# A helical minibinder against an apolipoprotein D-like protein

The target is an apolipoprotein D-like protein from Elasmobranchii.

Target sequence: MQGLLLTLAISAICFTRASGKLSKTPCSKVESQQNFTLSEYMGVWHEIERLPTHFVSGECVTEKYSLQPNGWIKLTTMERLENGSLQYYQGELAPRHLNVTSTLQYRSGLPFQSIPEMAEFSFVPYIILSTDYTSYSLVYSCFQRQMFSWNRVEYAWILSRERHLSEDVINRLHEILEKYEIQADELVKSPQENCPKNT

Starting binder sequence: NRELEKSAEGFLVMVADLVNYAENSPDKDAARRKLEAAFDAVEEEIEDVEEASKDEGLSEEEREFLETYLKKLKRLKESLREMLRKLGQ

Here is the predicted structure of the unmutated complex.
Amino acid sequence: MQGLLLTLAISAICFTRASGKLSKTPCSKVESQQNFTLSEYMGVWHEIERLPTHFVSGECVTEKYSLQPNGWIKLTTMERLENGSLQYYQGELAPRHLNVTSTLQYRSGLPFQSIPEMAEFSFVPYIILSTDYTSYSLVYSCFQRQMFSWNRVEYAWILSRERHLSEDVINRLHEILEKYEIQADELVKSPQENCPKNT
Amino acid sequence: NRELEKSAEGFLVMVADLVNYAENSPDKDAARRKLEAAFDAVEEEIEDVEEASKDEGLSEEEREFLETYLKKLKRLKESLREMLRKLGQ
């Protein structure tokens, strides 16, 4: 009698599907932050909440936005791993339109020589939904995987200039997400305890 | 055809982030897990593209895009396999 691997199959399906939120609907059309001043957004932001993904698993997650001479932004992500070591990786952001800089596009910082097959400029949306520059930011990214069914992959981050953010602000940001039918109750806290000094 | 291009771009950014994370990781086991996730994702995308290519309703433009993309995915799979081999020694 061959044992059924139902529980393993269910777990594998859940983790594979939860790599990005599975949905047959297309990405929601969202409105970016109005009257956005890119230079005021630069610098260090700490991750307070995120939609869970397979890619980020550390603590003290920090995003550093650095404006480059060509008008692009270098995005450096730092996290602390469980063994205490610091993991860094980089991406680039470019404005999609010169006069609407809260609507950006993201690509990985992976060099061309590492994987030649990825040499082309491949971008995904990177949208600043709301920010006051000095305390909070709400960031959203969504793209579709359309081969056999309409599936979308969603990312959402609540960022703060400090390693904490008041519940009142978090709740208002959740209301913005719910307005766009993004499930705010699926966001999880990103640990910001006992972190290294500003990096 | 534009939707297919956006889907492919999004997938490739995801793979690039996994590889970028792995190349910068101070933890060999974390790097291996990210590369394995990337490899598995590329295998799934190859299967999805192969199944999509069977649709007789594809335009010639869509068919050419899928053929080109499939070749790119197969090369990417081999690049990831080599990276895993080097990491495992």

All structures and binding effects described here are inferred by computation, not observed in experiments.

## The first helix and its adjoining loop

The first step puts glutamine in place of the binder's Glu23, which hydrogen-bonds to target Ser114, and proline in place of Asp27, a loop residue that grazes target Leu81. In the model, the pair seems not to matter for binding, and the starting design stays. Gln23 keeps the hydrogen bond, which evidently needs no charge. Pro27 packs against Leu81, but the binder's Pro26 loses that contact, so gain and loss may cancel.

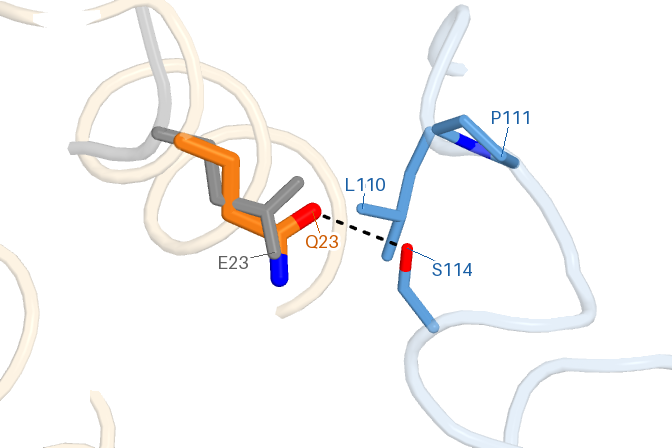
Glutamine in place of Glu23 near target Leu110, Pro111 and Ser114, with the old side chain gray, the new one orange and target residues blue. Throughout, dashed lines are the polar contacts of just the one model drawn; the discussion ignores those that don't recur across predictions.

Next comes proline in place of the binder's Ser7, which rests on target Arg145 and hydrogen-bonds to the backbone of Gln146. With this mutation, predicted binding goes down, and it is dropped. Pro7 reaches target Gln144 and Met147, but the hydrogen bond disappears, as does the salt bridge from binder Glu45 to Arg145. Proline lacks both a hydroxyl and a backbone NH, and may distort the helix.

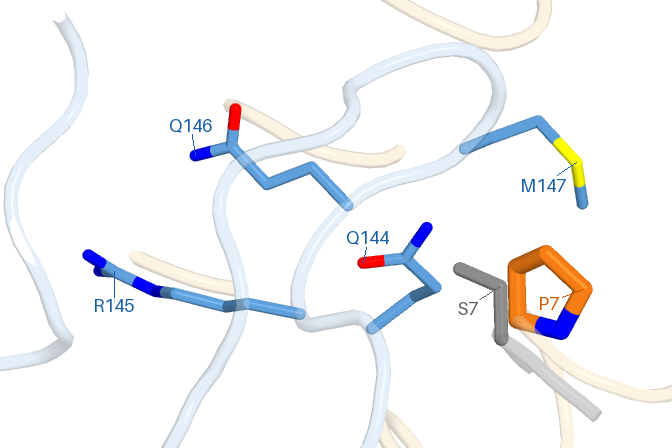
Proline in place of Ser7, beside target Gln144, Arg145, Gln146 and Met147.

## Contacts from all three helices

The third step places valine at binder Glu9, which lies against target Ser122, and glutamate at Tyr69, which packs on target Met147 from the third helix. Introduced together, they severely impair predicted binding and are discarded. The model finds no reliable placement for the binder. Valine favors helices less than glutamate, and a charge is a poor substitute for a ring beside methionine, so either could be responsible.

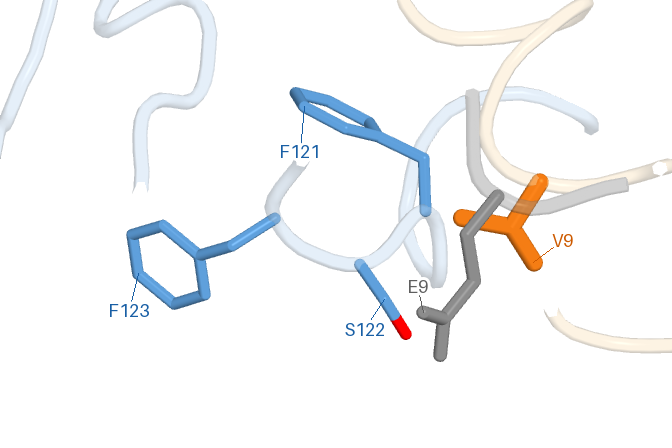
Valine in place of Glu9, with target Phe121, Ser122 and Phe123.

On the binder's second helix, arginine is tried in place of Glu44, which has no stable target contact, with serine in place of Glu45, the partner of target Arg145. The computed result is weaker binding, with an uncertain bound arrangement, and neither is kept. Removing two negative charges and adding a positive one plausibly disfavors the approach to Arg145.

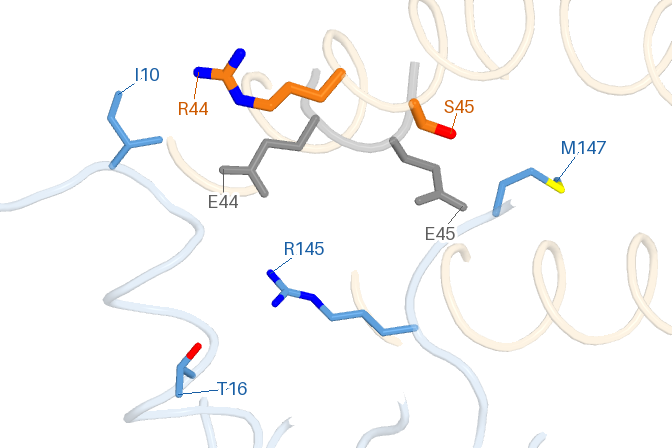
Arginine in place of Glu44 and serine in place of Glu45, near target Ile10, Thr16, Arg145 and Met147.

The fifth step tests alanine in place of Ser25, a binder loop residue hydrogen-bonded to target Gln87. The variant is predicted to bind about as strongly as the best design so far, which remains the starting one. Ala25 only brushes Gln87. The lost bond appears dispensable, perhaps because binder Tyr21 and Asn24 also hold Gln87.

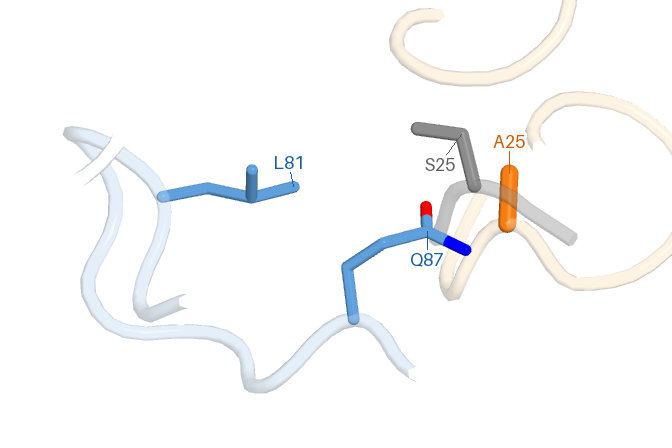
Alanine in place of Ser25, beside target Leu81 and Gln87.

## The surface around target Met118

The sixth step combines lysine in place of the binder's Leu12, which packs on target Met118, with threonine in place of Ser25, the partner of Gln87. According to the model, the pair likely diminishes binding, and it is set aside. No trustworthy complex emerges. A charge against nonpolar methionine is the more obvious suspect, although threonine's extra bulk is not tested separately.

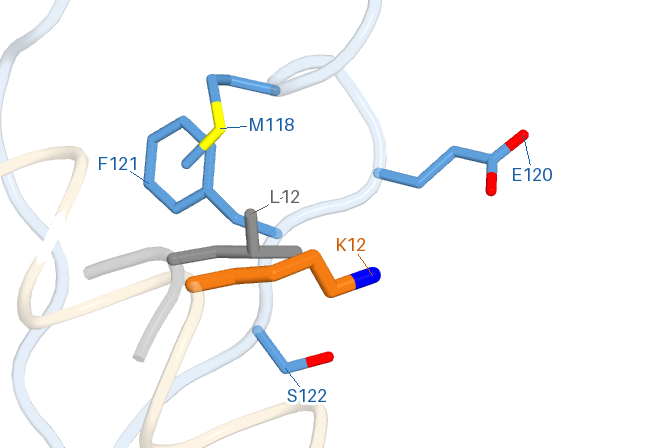
Lysine in place of Leu12, with target Met118, Glu120, Phe121 and Ser122.

Tyrosine is then tried in place of Lys72, on the binder's third helix, where lysine makes only glancing contact with target Glu117 and Glu120. This mutation seems to help predicted binding, and the variant becomes the best design so far. Tyr72 packs on Glu117 and Met118. A broad ring covering this short target helix is probably worth more than a flexible charge that forms no salt bridge.

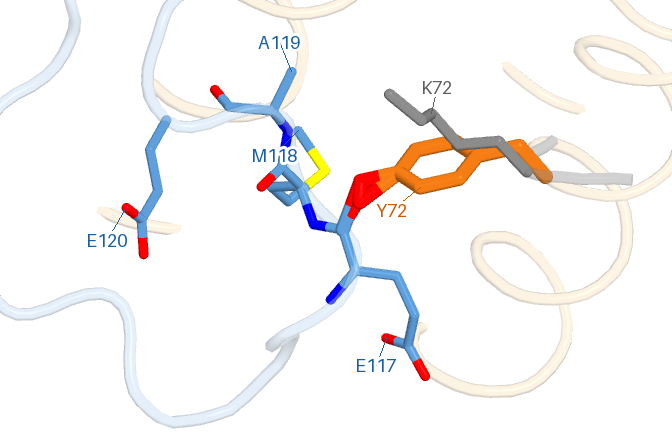
Tyrosine in place of Lys72, near target Glu117, Met118, Ala119 and Glu120.

The eighth step puts serine in place of the binder's Leu12, which now sits against target Met118 and Ala119. When this change is made, predicted binding falls sharply, so leucine stays. Ser12 touches target Phe121 but neither former partner. Serine is probably too small and polar to cover the patch, and together with the lysine variant this suggests a need for nonpolar bulk here.

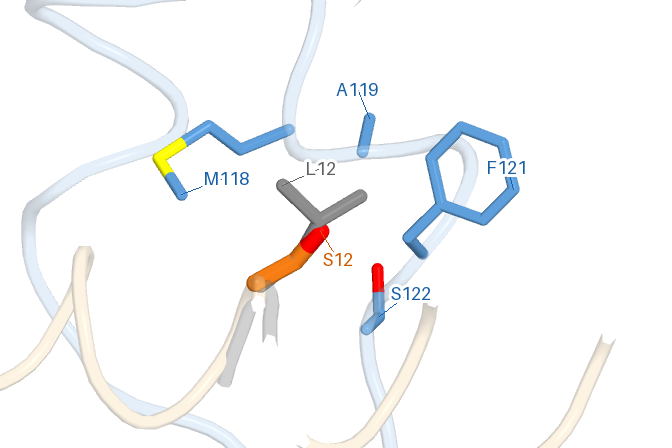
Serine in place of Leu12, with target Met118, Ala119, Phe121 and Ser122.

The ninth step pairs glycine in place of the binder's Asn24, hydrogen-bonded through backbone to target Gln87, with glutamate in place of Leu76, which packs on target Ile115. Together they greatly impair modelled binding and are rejected. Gly24 hardly reaches Gln87, while Glu76 leaves Ile115 to lie against target Phe112 and hydrogen-bond to Ser114. That bond may not repay placing a charge among nonpolar groups, and glycine may also loosen the end of the helix.

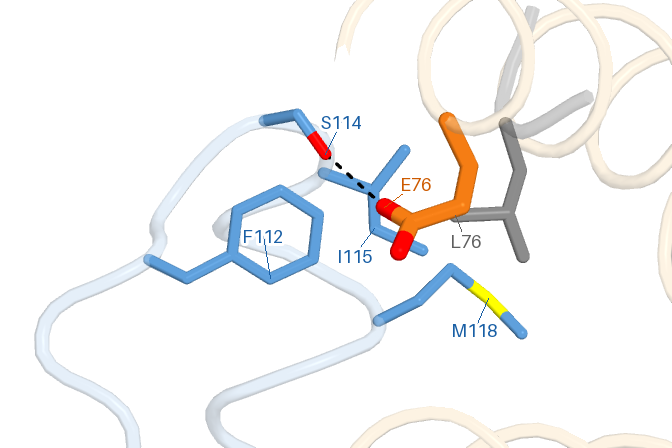
Glutamate in place of Leu76, among target Phe112, Ser114, Ile115 and Met118.

## The second helix and its neighbors

The tenth step introduces valine in place of the binder's Lys34, which hydrogen-bonds to the backbone of target Phe55, and alanine in place of Glu44, which skims target Ser19. Much weaker binding is computed, with no dependable docking, and both are abandoned. Valine cannot supply lysine's long-reaching hydrogen bond, but the loss of Glu44 may also contribute.

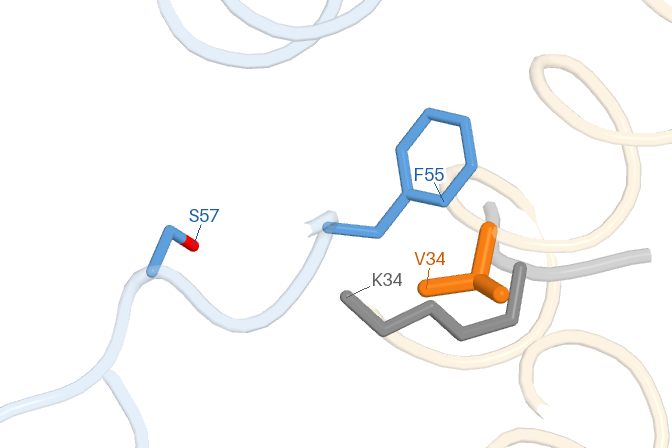
Valine in place of Lys34, near target Phe55 and Ser57.

Glycine is next tried in place of the binder's Asp27, in light contact with target Leu81 and Asn83, alongside valine in place of Glu44, at the edge of Ser19. This variant is predicted to bind far less strongly than the best design so far and is not retained. Its position on the target is unresolved. Such marginal contacts do not explain the drop; a floppier loop or less stable helix might.

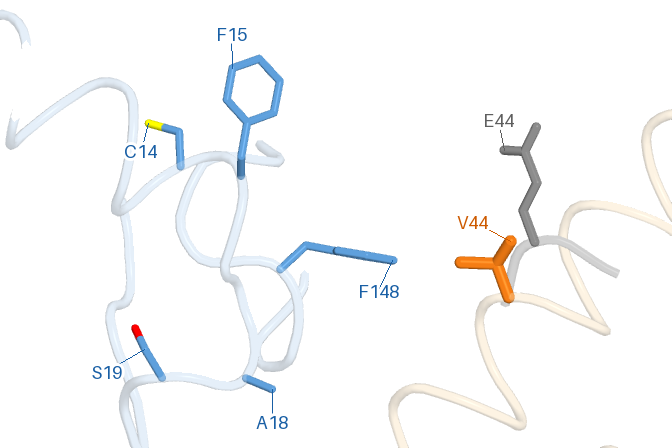
Valine in place of Glu44, with target Cys14, Phe15, Ala18, Ser19 and Phe148.

The twelfth step sets tyrosine in place of the binder's Glu45, which pairs with target Arg145 and rests on Phe148, and histidine in place of Tyr72, which covers target Glu117 and Met118. The model indicates that binding is likely much diminished, and the pair is dropped. No credible bound structure results. Losing the salt bridge and substituting a smaller, more polar ring could each be costly.

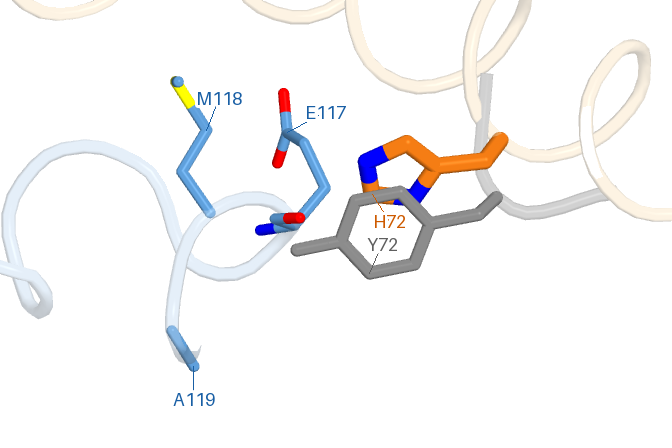
Histidine in place of Tyr72, beside target Glu117, Met118 and Ala119.

Proline in place of the binder's Glu45 then alters the neighbor of Arg145 and Phe148 on its own. It seems to hurt predicted binding badly, and glutamate stays. The binder again has no well-defined placement. Every replacement at this position removes the salt bridge, which suggests that it matters, though proline in mid-helix could also disrupt the fold.

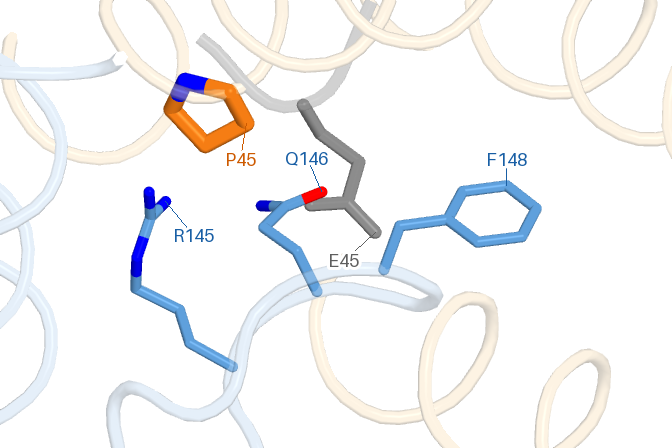
Proline in place of Glu45, near target Arg145, Gln146 and Phe148.

## The edges of the interface

The fourteenth step uses methionine in place of the binder's Glu3, which lies against target Gln146, and leucine in place of Ala30, which scarcely reaches target Leu81. With both mutations, predicted binding goes up, and they join Tyr72 in the best design so far. Met3 packs on target Gln144 and Leu30 on Leu81. Added nonpolar contact at opposite ends of the interface is a plausible reason, but their shares cannot be separated.

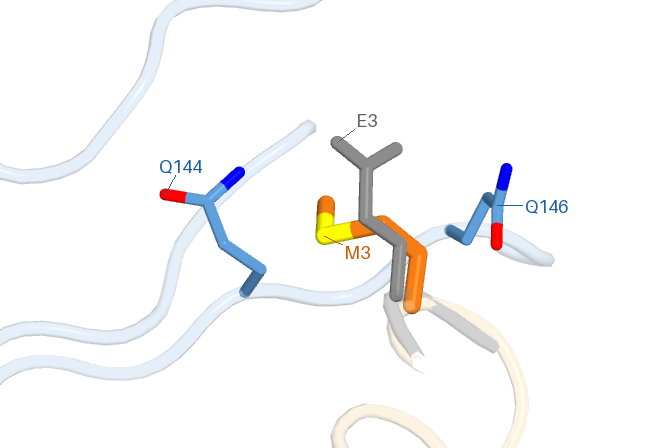
Methionine in place of Glu3, with target Gln144 and Gln146.

Phenylalanine is then tried in place of the binder's Val49, now only loosely in touch with target Met147. Introduced into this binder, it has no appreciable effect on predicted binding and is not adopted. Phe49 merely grazes target Gln146, so the larger ring apparently finds little to pack against.

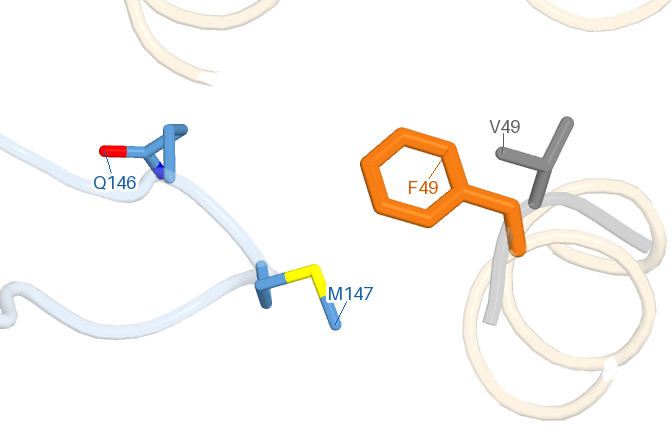
Phenylalanine in place of Val49, near target Gln146 and Met147.

## What the target favors

The best design overall carries Met3, Leu30 and Tyr72. It is predicted to bind far better than the starting design, and its interface is modelled with confidence.

Final binder sequence: NRMLEKSAEGFLVMVADLVNYAENSPDKDLARRKLEAAFDAVEEEIEDVEEASKDEGLSEEEREFLETYLKYLKRLKESLREMLRKLGQ

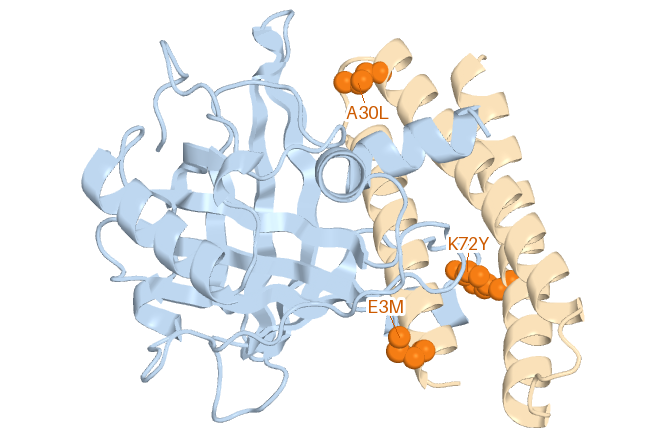
The final complex, with the target pale blue, the binder pale orange and side chains that differ from the start as orange spheres.

The predictions favor nonpolar coverage of target Phe112, Ile115 and Met118. Binder position 12 suits leucine, and position 72 suits tyrosine, which in the final model also hydrogen-bonds to the backbone of Ile115. Leu76 belongs to the same patch, although it is only tested in a pair. At the edges, Met3 against Gln144 and Leu30 against Leu81 are favored jointly.

Polar contacts appear worth keeping at binder Ser7, facing the backbone of target Gln146, and Glu45, facing Arg145; the case for Lys34, near the backbone of His54 and Phe55, is less direct. The center of the interface is untested: binder Val13, Asp17, Asn20 and Tyr21 meet target Tyr106, Ser108, Glu79 and their neighbors through close packing and hydrogen bonds.

Binder positions 23, 25 and 49 tolerate some change without predicted gain. The predictions argue against proline at helical positions 7 and 45, against small polar or charged residues on the Met118 patch and, more tentatively, against replacing Glu44, since every pair that does so fares worse.